A minibinder against gas vesicle protein GvpFL

The landmark of this site is a tryptophan on a loop near the end of the target, held between two prolines. The target is the bacterial gas vesicle protein GvpFL, possibly one domain of it. The binder is an 83-residue minibinder. Structures and outcomes alike are a prediction model's reading of the interface, not laboratory results.

Target sequence: MTTATYLYCLVRSARAPSLRGAPAGLPGAAPPRTIDAGGGLWLVAADAPLDRYGEKPIERGLQDLAWVSSVAVPHEAVVEHLAKIGTVVPMKLLTLFRSDERALEHVARQRKRIDRLLERIEGREEWGIRVLLDEVAALRRAREEAQTVAAGAPGAAFLLRKKKEHDAAREAIEHARDRADELFELLAAKADDARRRPPPPGEVGKRVLLDAAFLLPRRKARAFQAAVRASAKKLSGRDYQLTLSGPWPAYTFVADTEPK

Starting binder, the first template: MKTFKLKDIVITITEDEDGFKVVEVRDLKNKSEFTKKFYVDNDSNDVVNIYSLLLKQLLKSKDPEELKEAYDKIEKYIKEEEK

That tryptophan is target Trp248. In the starting model it meets binder Lys36 on strand 4 and Leu54, Gln57 and Leu58 on helix 1. Strand 4 also runs along the target strand holding Leu244, while strand 1 and helix 2 reach the target helix around Leu65.

Variant 1 carries p.Leu58Gln on helix 1 and p.Ser61Asp in the loop after it. Leu58 packs against target Ala72, Glu76 and Trp248; Ser61 hydrogen-bonds to the backbone of Leu93 and touches Tyr251. Predicted binding is weaker, so the template stands. Gln58 hydrogen-bonds to Glu76 and to the backbone of Ala72 but leaves Trp248, and Asp61 holds no steady contact. Losing greasy contact with the tryptophan may matter, though the pair cannot be separated here.

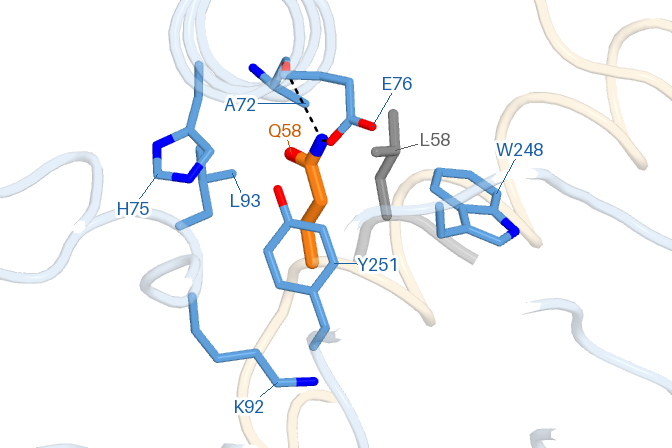
Close-up of p.Leu58Gln, with the old side chain gray, the new one orange and target residues, including Ala72, Glu76 and Trp248, blue. The close-ups each come from a single predicted structure, whose polar contacts are dashed; the description keeps to bonds found in a majority of the models.

Variant 2 is p.Lys62Gly, in the same loop, where Lys62 only grazes target Leu93 and Leu94. Predicted binding is improved, and Gly62 enters the template. The glycine does no more than brush Lys92, so the contacts do not explain the gain.

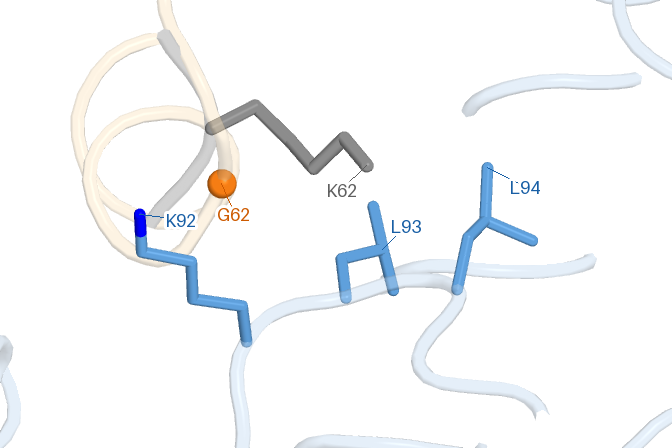
Close-up of p.Lys62Gly beside target Lys92, Leu93 and Leu94.

Variant 3 tests p.Gln57Lys on helix 1, where Gln57 lies against target Trp248. The mutation is predicted to be very harmful, and the template is kept. Lys57 gains a salt bridge with Glu126 and touches Trp248 and Tyr251, but it also sits near Arg197, and neighboring Leu58 loses Trp248. Repulsion between like charges may contribute.

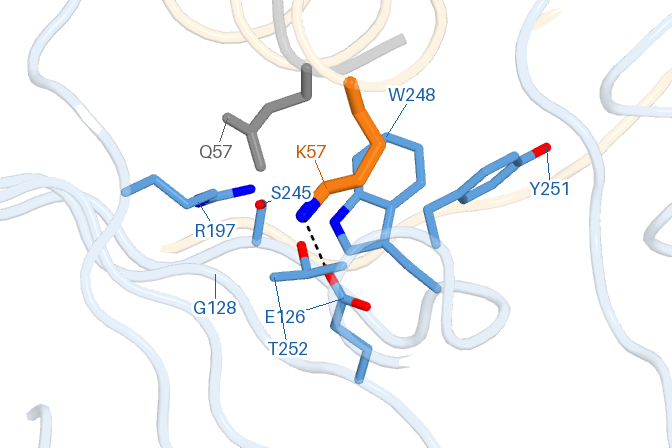
Close-up of p.Gln57Lys near target Glu126, Arg197, Trp248 and Tyr251.

Variant 4 brings p.Tyr39Asp to the middle of strand 4. Tyr39 packs on target Arg229, Ala232 and Leu244 and pairs with Leu244 backbone to backbone. Predicted binding is much weaker; the template does not change. The model cannot place Asp39 dependably, so its contacts are unreadable. A small, charged side chain probably cannot replace the aromatic ring.

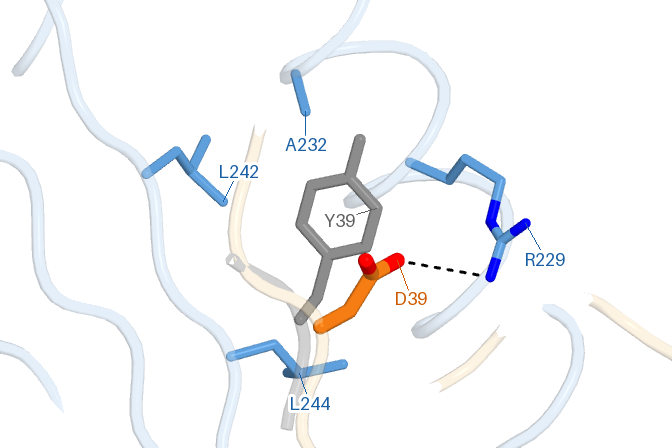
Close-up of p.Tyr39Asp near target Arg229, Ala232 and Leu244.

Variant 5 pairs p.Tyr39Phe with p.Lys68Tyr on helix 2. Tyr39 has the contacts just described, and Lys68 touches target Pro201. Together they are predicted to be harmful, and neither is adopted. Phe39 keeps every listed contact of Tyr39, whereas Tyr68 finds no steady partner. Phe34 also loses Ala77 and Glu80, but which mutation is responsible remains open.

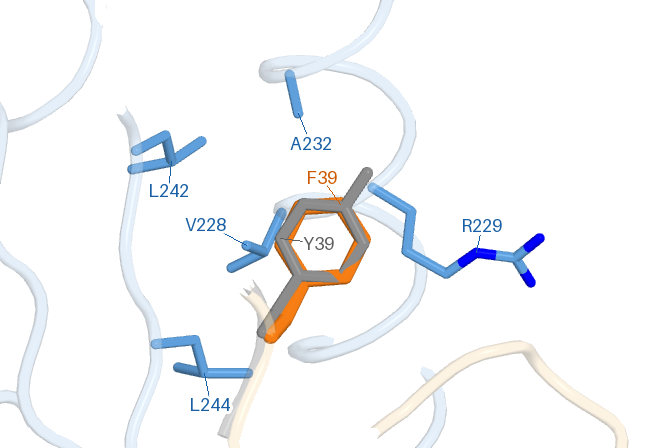
Close-up of p.Tyr39Phe near target Arg229, Ala232 and Leu244.

Variant 6 joins p.Asp41Glu, in the loop after strand 4, to p.Lys73Ile on helix 2. Asp41 packs on target Gln241 and Leu242 and hydrogen-bonds to the backbone of Leu242; Lys73 rests on Gln63. Predicted binding is essentially unchanged, and the template stays. Glu41 keeps its backbone pairing with Leu242 and touches Ala232, while Ile73 reaches Leu65 as well as Gln63. Small gains and losses may cancel.

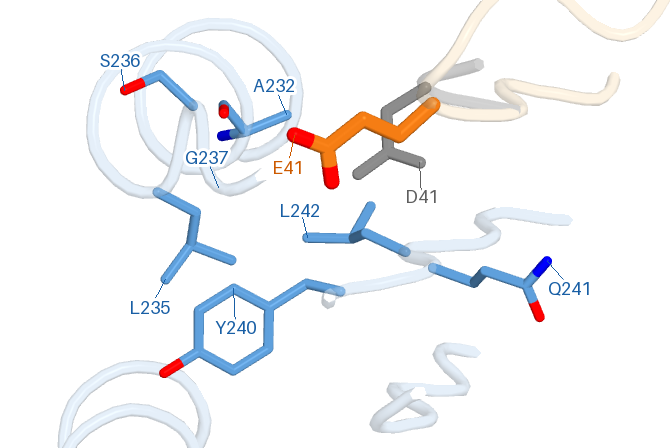
Close-up of p.Asp41Glu near target Ala232, Gln241 and Leu242.

Variant 7 combines p.Ser61Pro and p.Lys73Arg. In the template Ser61 touches target Tyr251 and Lys73 packs on Gln63. Predicted binding is stronger, and both mutations are carried forward. Pro61 has no steady contact, while Arg73 hydrogen-bonds to the backbone of Gln63. That bond may help, but the mutations arrive together and neither can claim the gain.

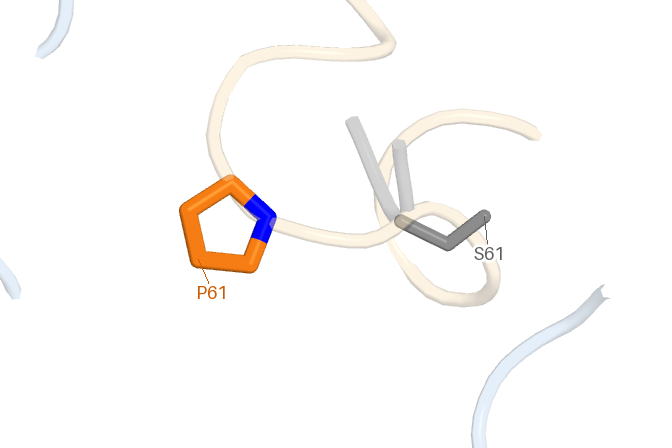
Close-up of p.Ser61Pro, with the old binder laid onto the new pose and no target residue close enough to be drawn.

Variant 8 puts p.Tyr39Asp into the new template, where Tyr39 still packs on target Arg229, Ala232 and Leu244. Again the mutation is predicted to be very harmful, and it is dropped. This time Asp39 is placed: it forms a salt bridge with Arg229 and keeps Leu244, but loses Ala232. The charge pair seems unable to make up for the missing aromatic surface.

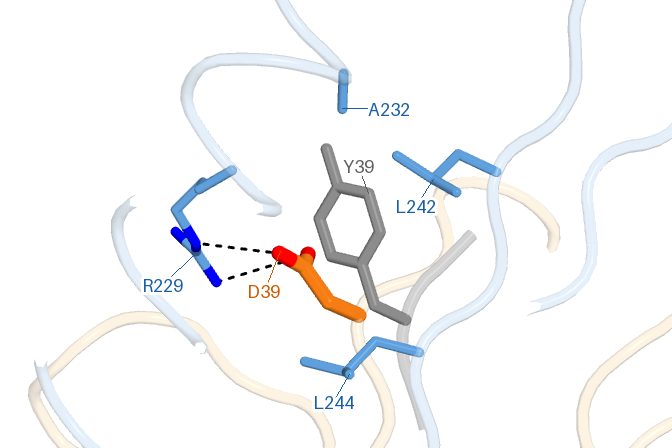
Close-up of p.Tyr39Asp in the updated template, near target Arg229, Ala232 and Leu244.

Variant 9 is p.Pro61Asp, replacing a proline that has no steady target contact of its own. Predicted binding is reduced, so Pro61 stays. Asp61 merely skims target Lys92. Nearby, Leu59 loses its backbone hydrogen bond to Lys92, and Lys60 its bond to the backbone of Leu94. These losses next door may account for the drop.

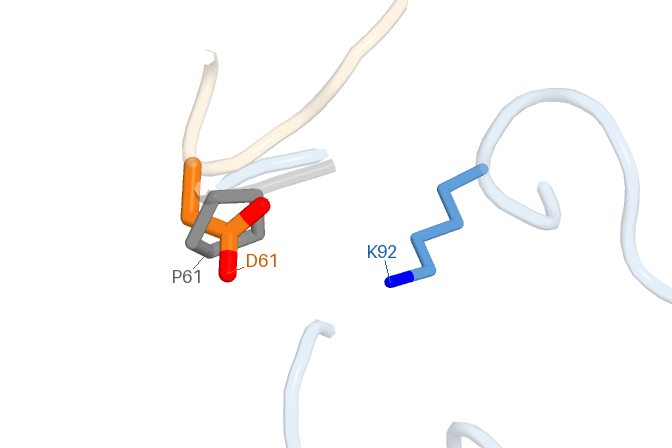
Close-up of p.Pro61Asp beside target Lys92.

Variant 10 makes p.Phe34Ile on strand 4, where Phe34 packs on target Val73 and Glu76. The mutation is predicted to be harmful, and Phe34 is retained. Ile34 meets Glu76 and Ala77 but no longer Val73. The smaller, non-aromatic side chain probably covers less of the helix.

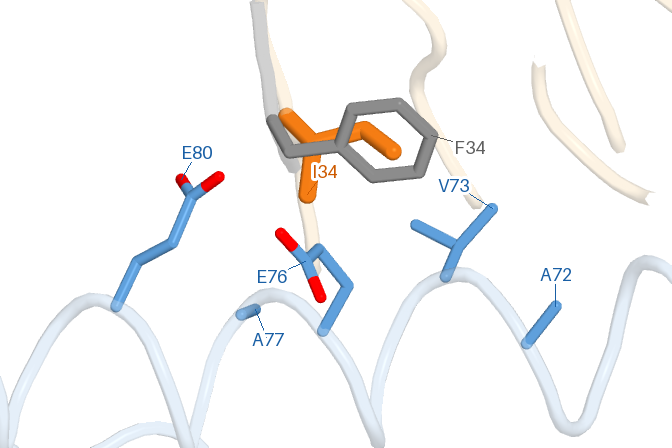
Close-up of p.Phe34Ile near target Val73, Glu76 and Ala77.

Variant 11 returns to p.Gln57Lys in the current template. Gln57 now hydrogen-bonds to target Glu126 and Arg197, bonds through its backbone to Lys92, and packs on Trp248 and Tyr251. Here the mutation is predicted to be harmless, but it is not taken up. Lys57 keeps the packing and forms a salt bridge with Glu126, which may offset the lost hydrogen bonds. No close clash of charge with Arg197 is modelled this time.

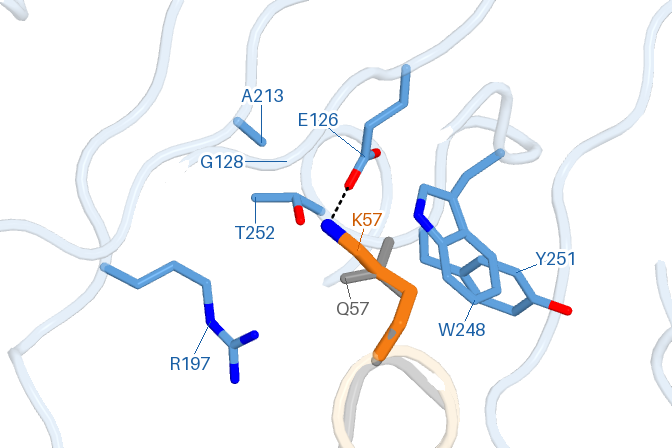
Close-up of p.Gln57Lys in the updated template, near target Glu126, Arg197, Trp248 and Tyr251.

Variant 12 sets p.Glu33Leu beside p.Phe34Ile. Glu33 only skims target Val73 and Ala77, while Phe34 packs on Val73 and Glu76. Predicted binding is much weaker, and the template holds. Leu33 packs on Val73 and Ala77, and Ile34 retains Phe34's listed partners, yet the whole pose shifts and Leu6 loses Leu65 and Ala66. That shift may underlie the result; the share of each mutation is unknown.

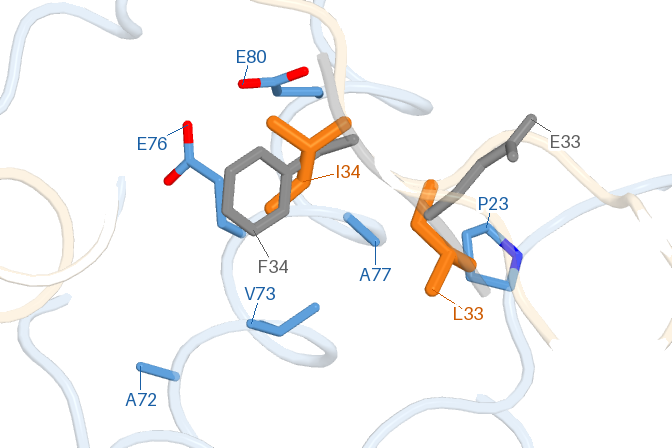
Close-up of p.Glu33Leu and p.Phe34Ile near target Val73, Glu76 and Ala77.

Variant 13 unites p.Glu33Leu with p.Leu55Phe on helix 1. Glu33 has the light contacts noted above, and Leu55 lightly meets target Leu65, Ser69 and Ala72. The pair is predicted to be harmful and goes no further. Leu33 packs on Pro23 and Ala77, and Phe55 on Leu65, Val68, Ser69 and Ala72, but Leu6 and Lys7 lose Ala66. The bulkier Phe55 may displace them, though Leu33 could equally be involved.

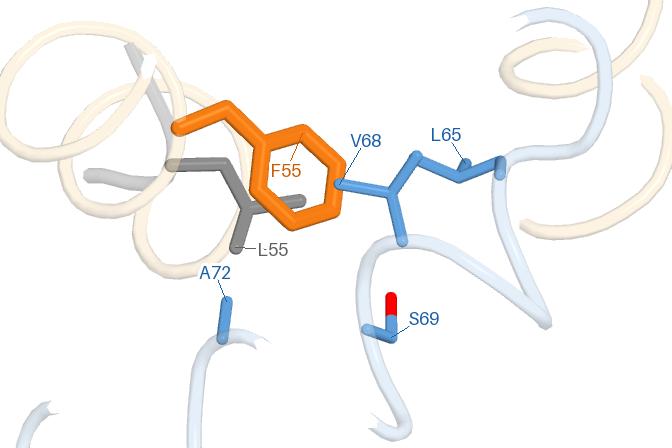
Close-up of p.Leu55Phe near target Leu65, Val68, Ser69 and Ala72.

Variant 14 has p.Tyr39Asp and p.Arg73Lys. Tyr39 packs on target Arg229, Ala232 and Leu244; Arg73 hydrogen-bonds to the backbone of Gln63. Predicted binding is much weaker, leaving the template intact. Asp39 again bridges to Arg229 and loses Ala232, and Lys73 just grazes Gln63. Lost aromatic packing is a likely factor, but Lys73's part is not isolated.

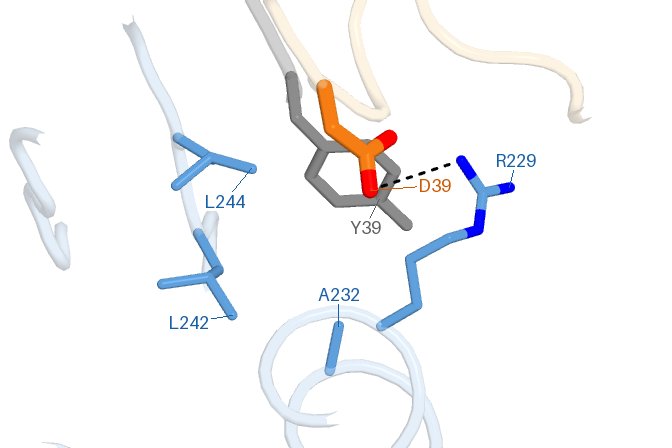
Close-up of p.Tyr39Asp, from the variant that also carries p.Arg73Lys, near target Arg229, Ala232 and Leu244.

Variant 15 examines p.Leu58Gln alone. Leu58 packs on target Glu76, Leu93, Trp248 and Tyr251 and pairs with Leu93 through the backbone. The mutation is predicted to be very harmful, and Leu58 remains. Gln58 keeps that pairing and gains hydrogen bonds to Glu76 and the backbone of Ala72, but loses its packing on Trp248. Polar bonds apparently do not repay the lost greasy contact.

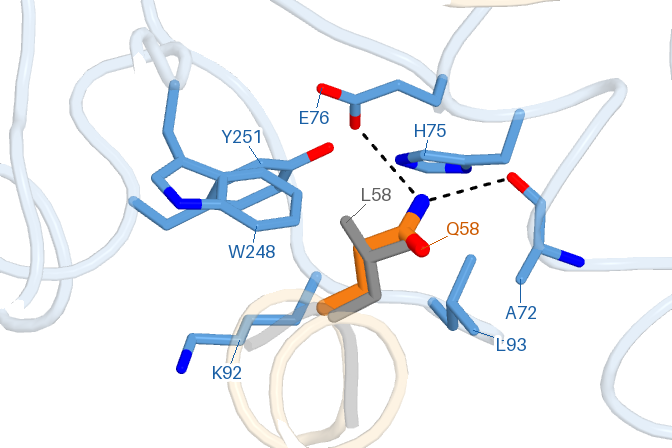
Close-up of p.Leu58Gln as a single mutation, near target Ala72, Glu76, Leu93 and Trp248.

The overall best is the template from variant 7, with Pro61, Gly62 and Arg73; its predicted binding is stronger than the starting design's.

Final binder: MKTFKLKDIVITITEDEDGFKVVEVRDLKNKSEFTKKFYVDNDSNDVVNIYSLLLKQLLKPGDPEELKEAYDRIEKYIKEEEK

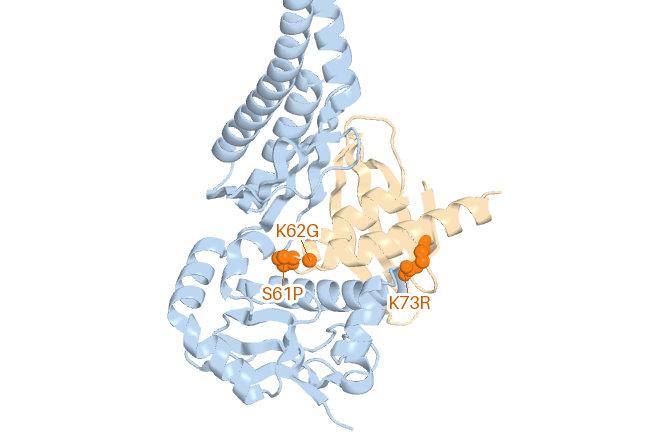
The whole final complex, with the target pale blue, the binder pale orange and the side chains that differ from the start shown as orange spheres.

What this target wants from a binder is, first, greasy and aromatic surface in the right places. The predictions favor an aromatic residue at position 39, over Ala232 and Leu244; aspartate fails there every time, even when bridged to Arg229. Phenylalanine at 39 is unresolved, having been tried only with a second mutation. They also favor leucine at 58, against Trp248, and phenylalanine rather than isoleucine at 34, against Val73 and Glu76.

Charge belongs where it has a partner. Lys36 bridges target Glu76 and Glu80 in the final model, though no variant tests it. Position 57 suits glutamine; lysine is tolerated only in the later template. In the loop, the predictions favor glycine over lysine at 62 and proline over aspartate at 61, for reasons the contacts only partly show. Position 73 looks permissive, but it was never changed alone. Best avoided are polar or charged replacements at 39 and 58, and, more tentatively, leucine at 33, which appears only in weaker pairs.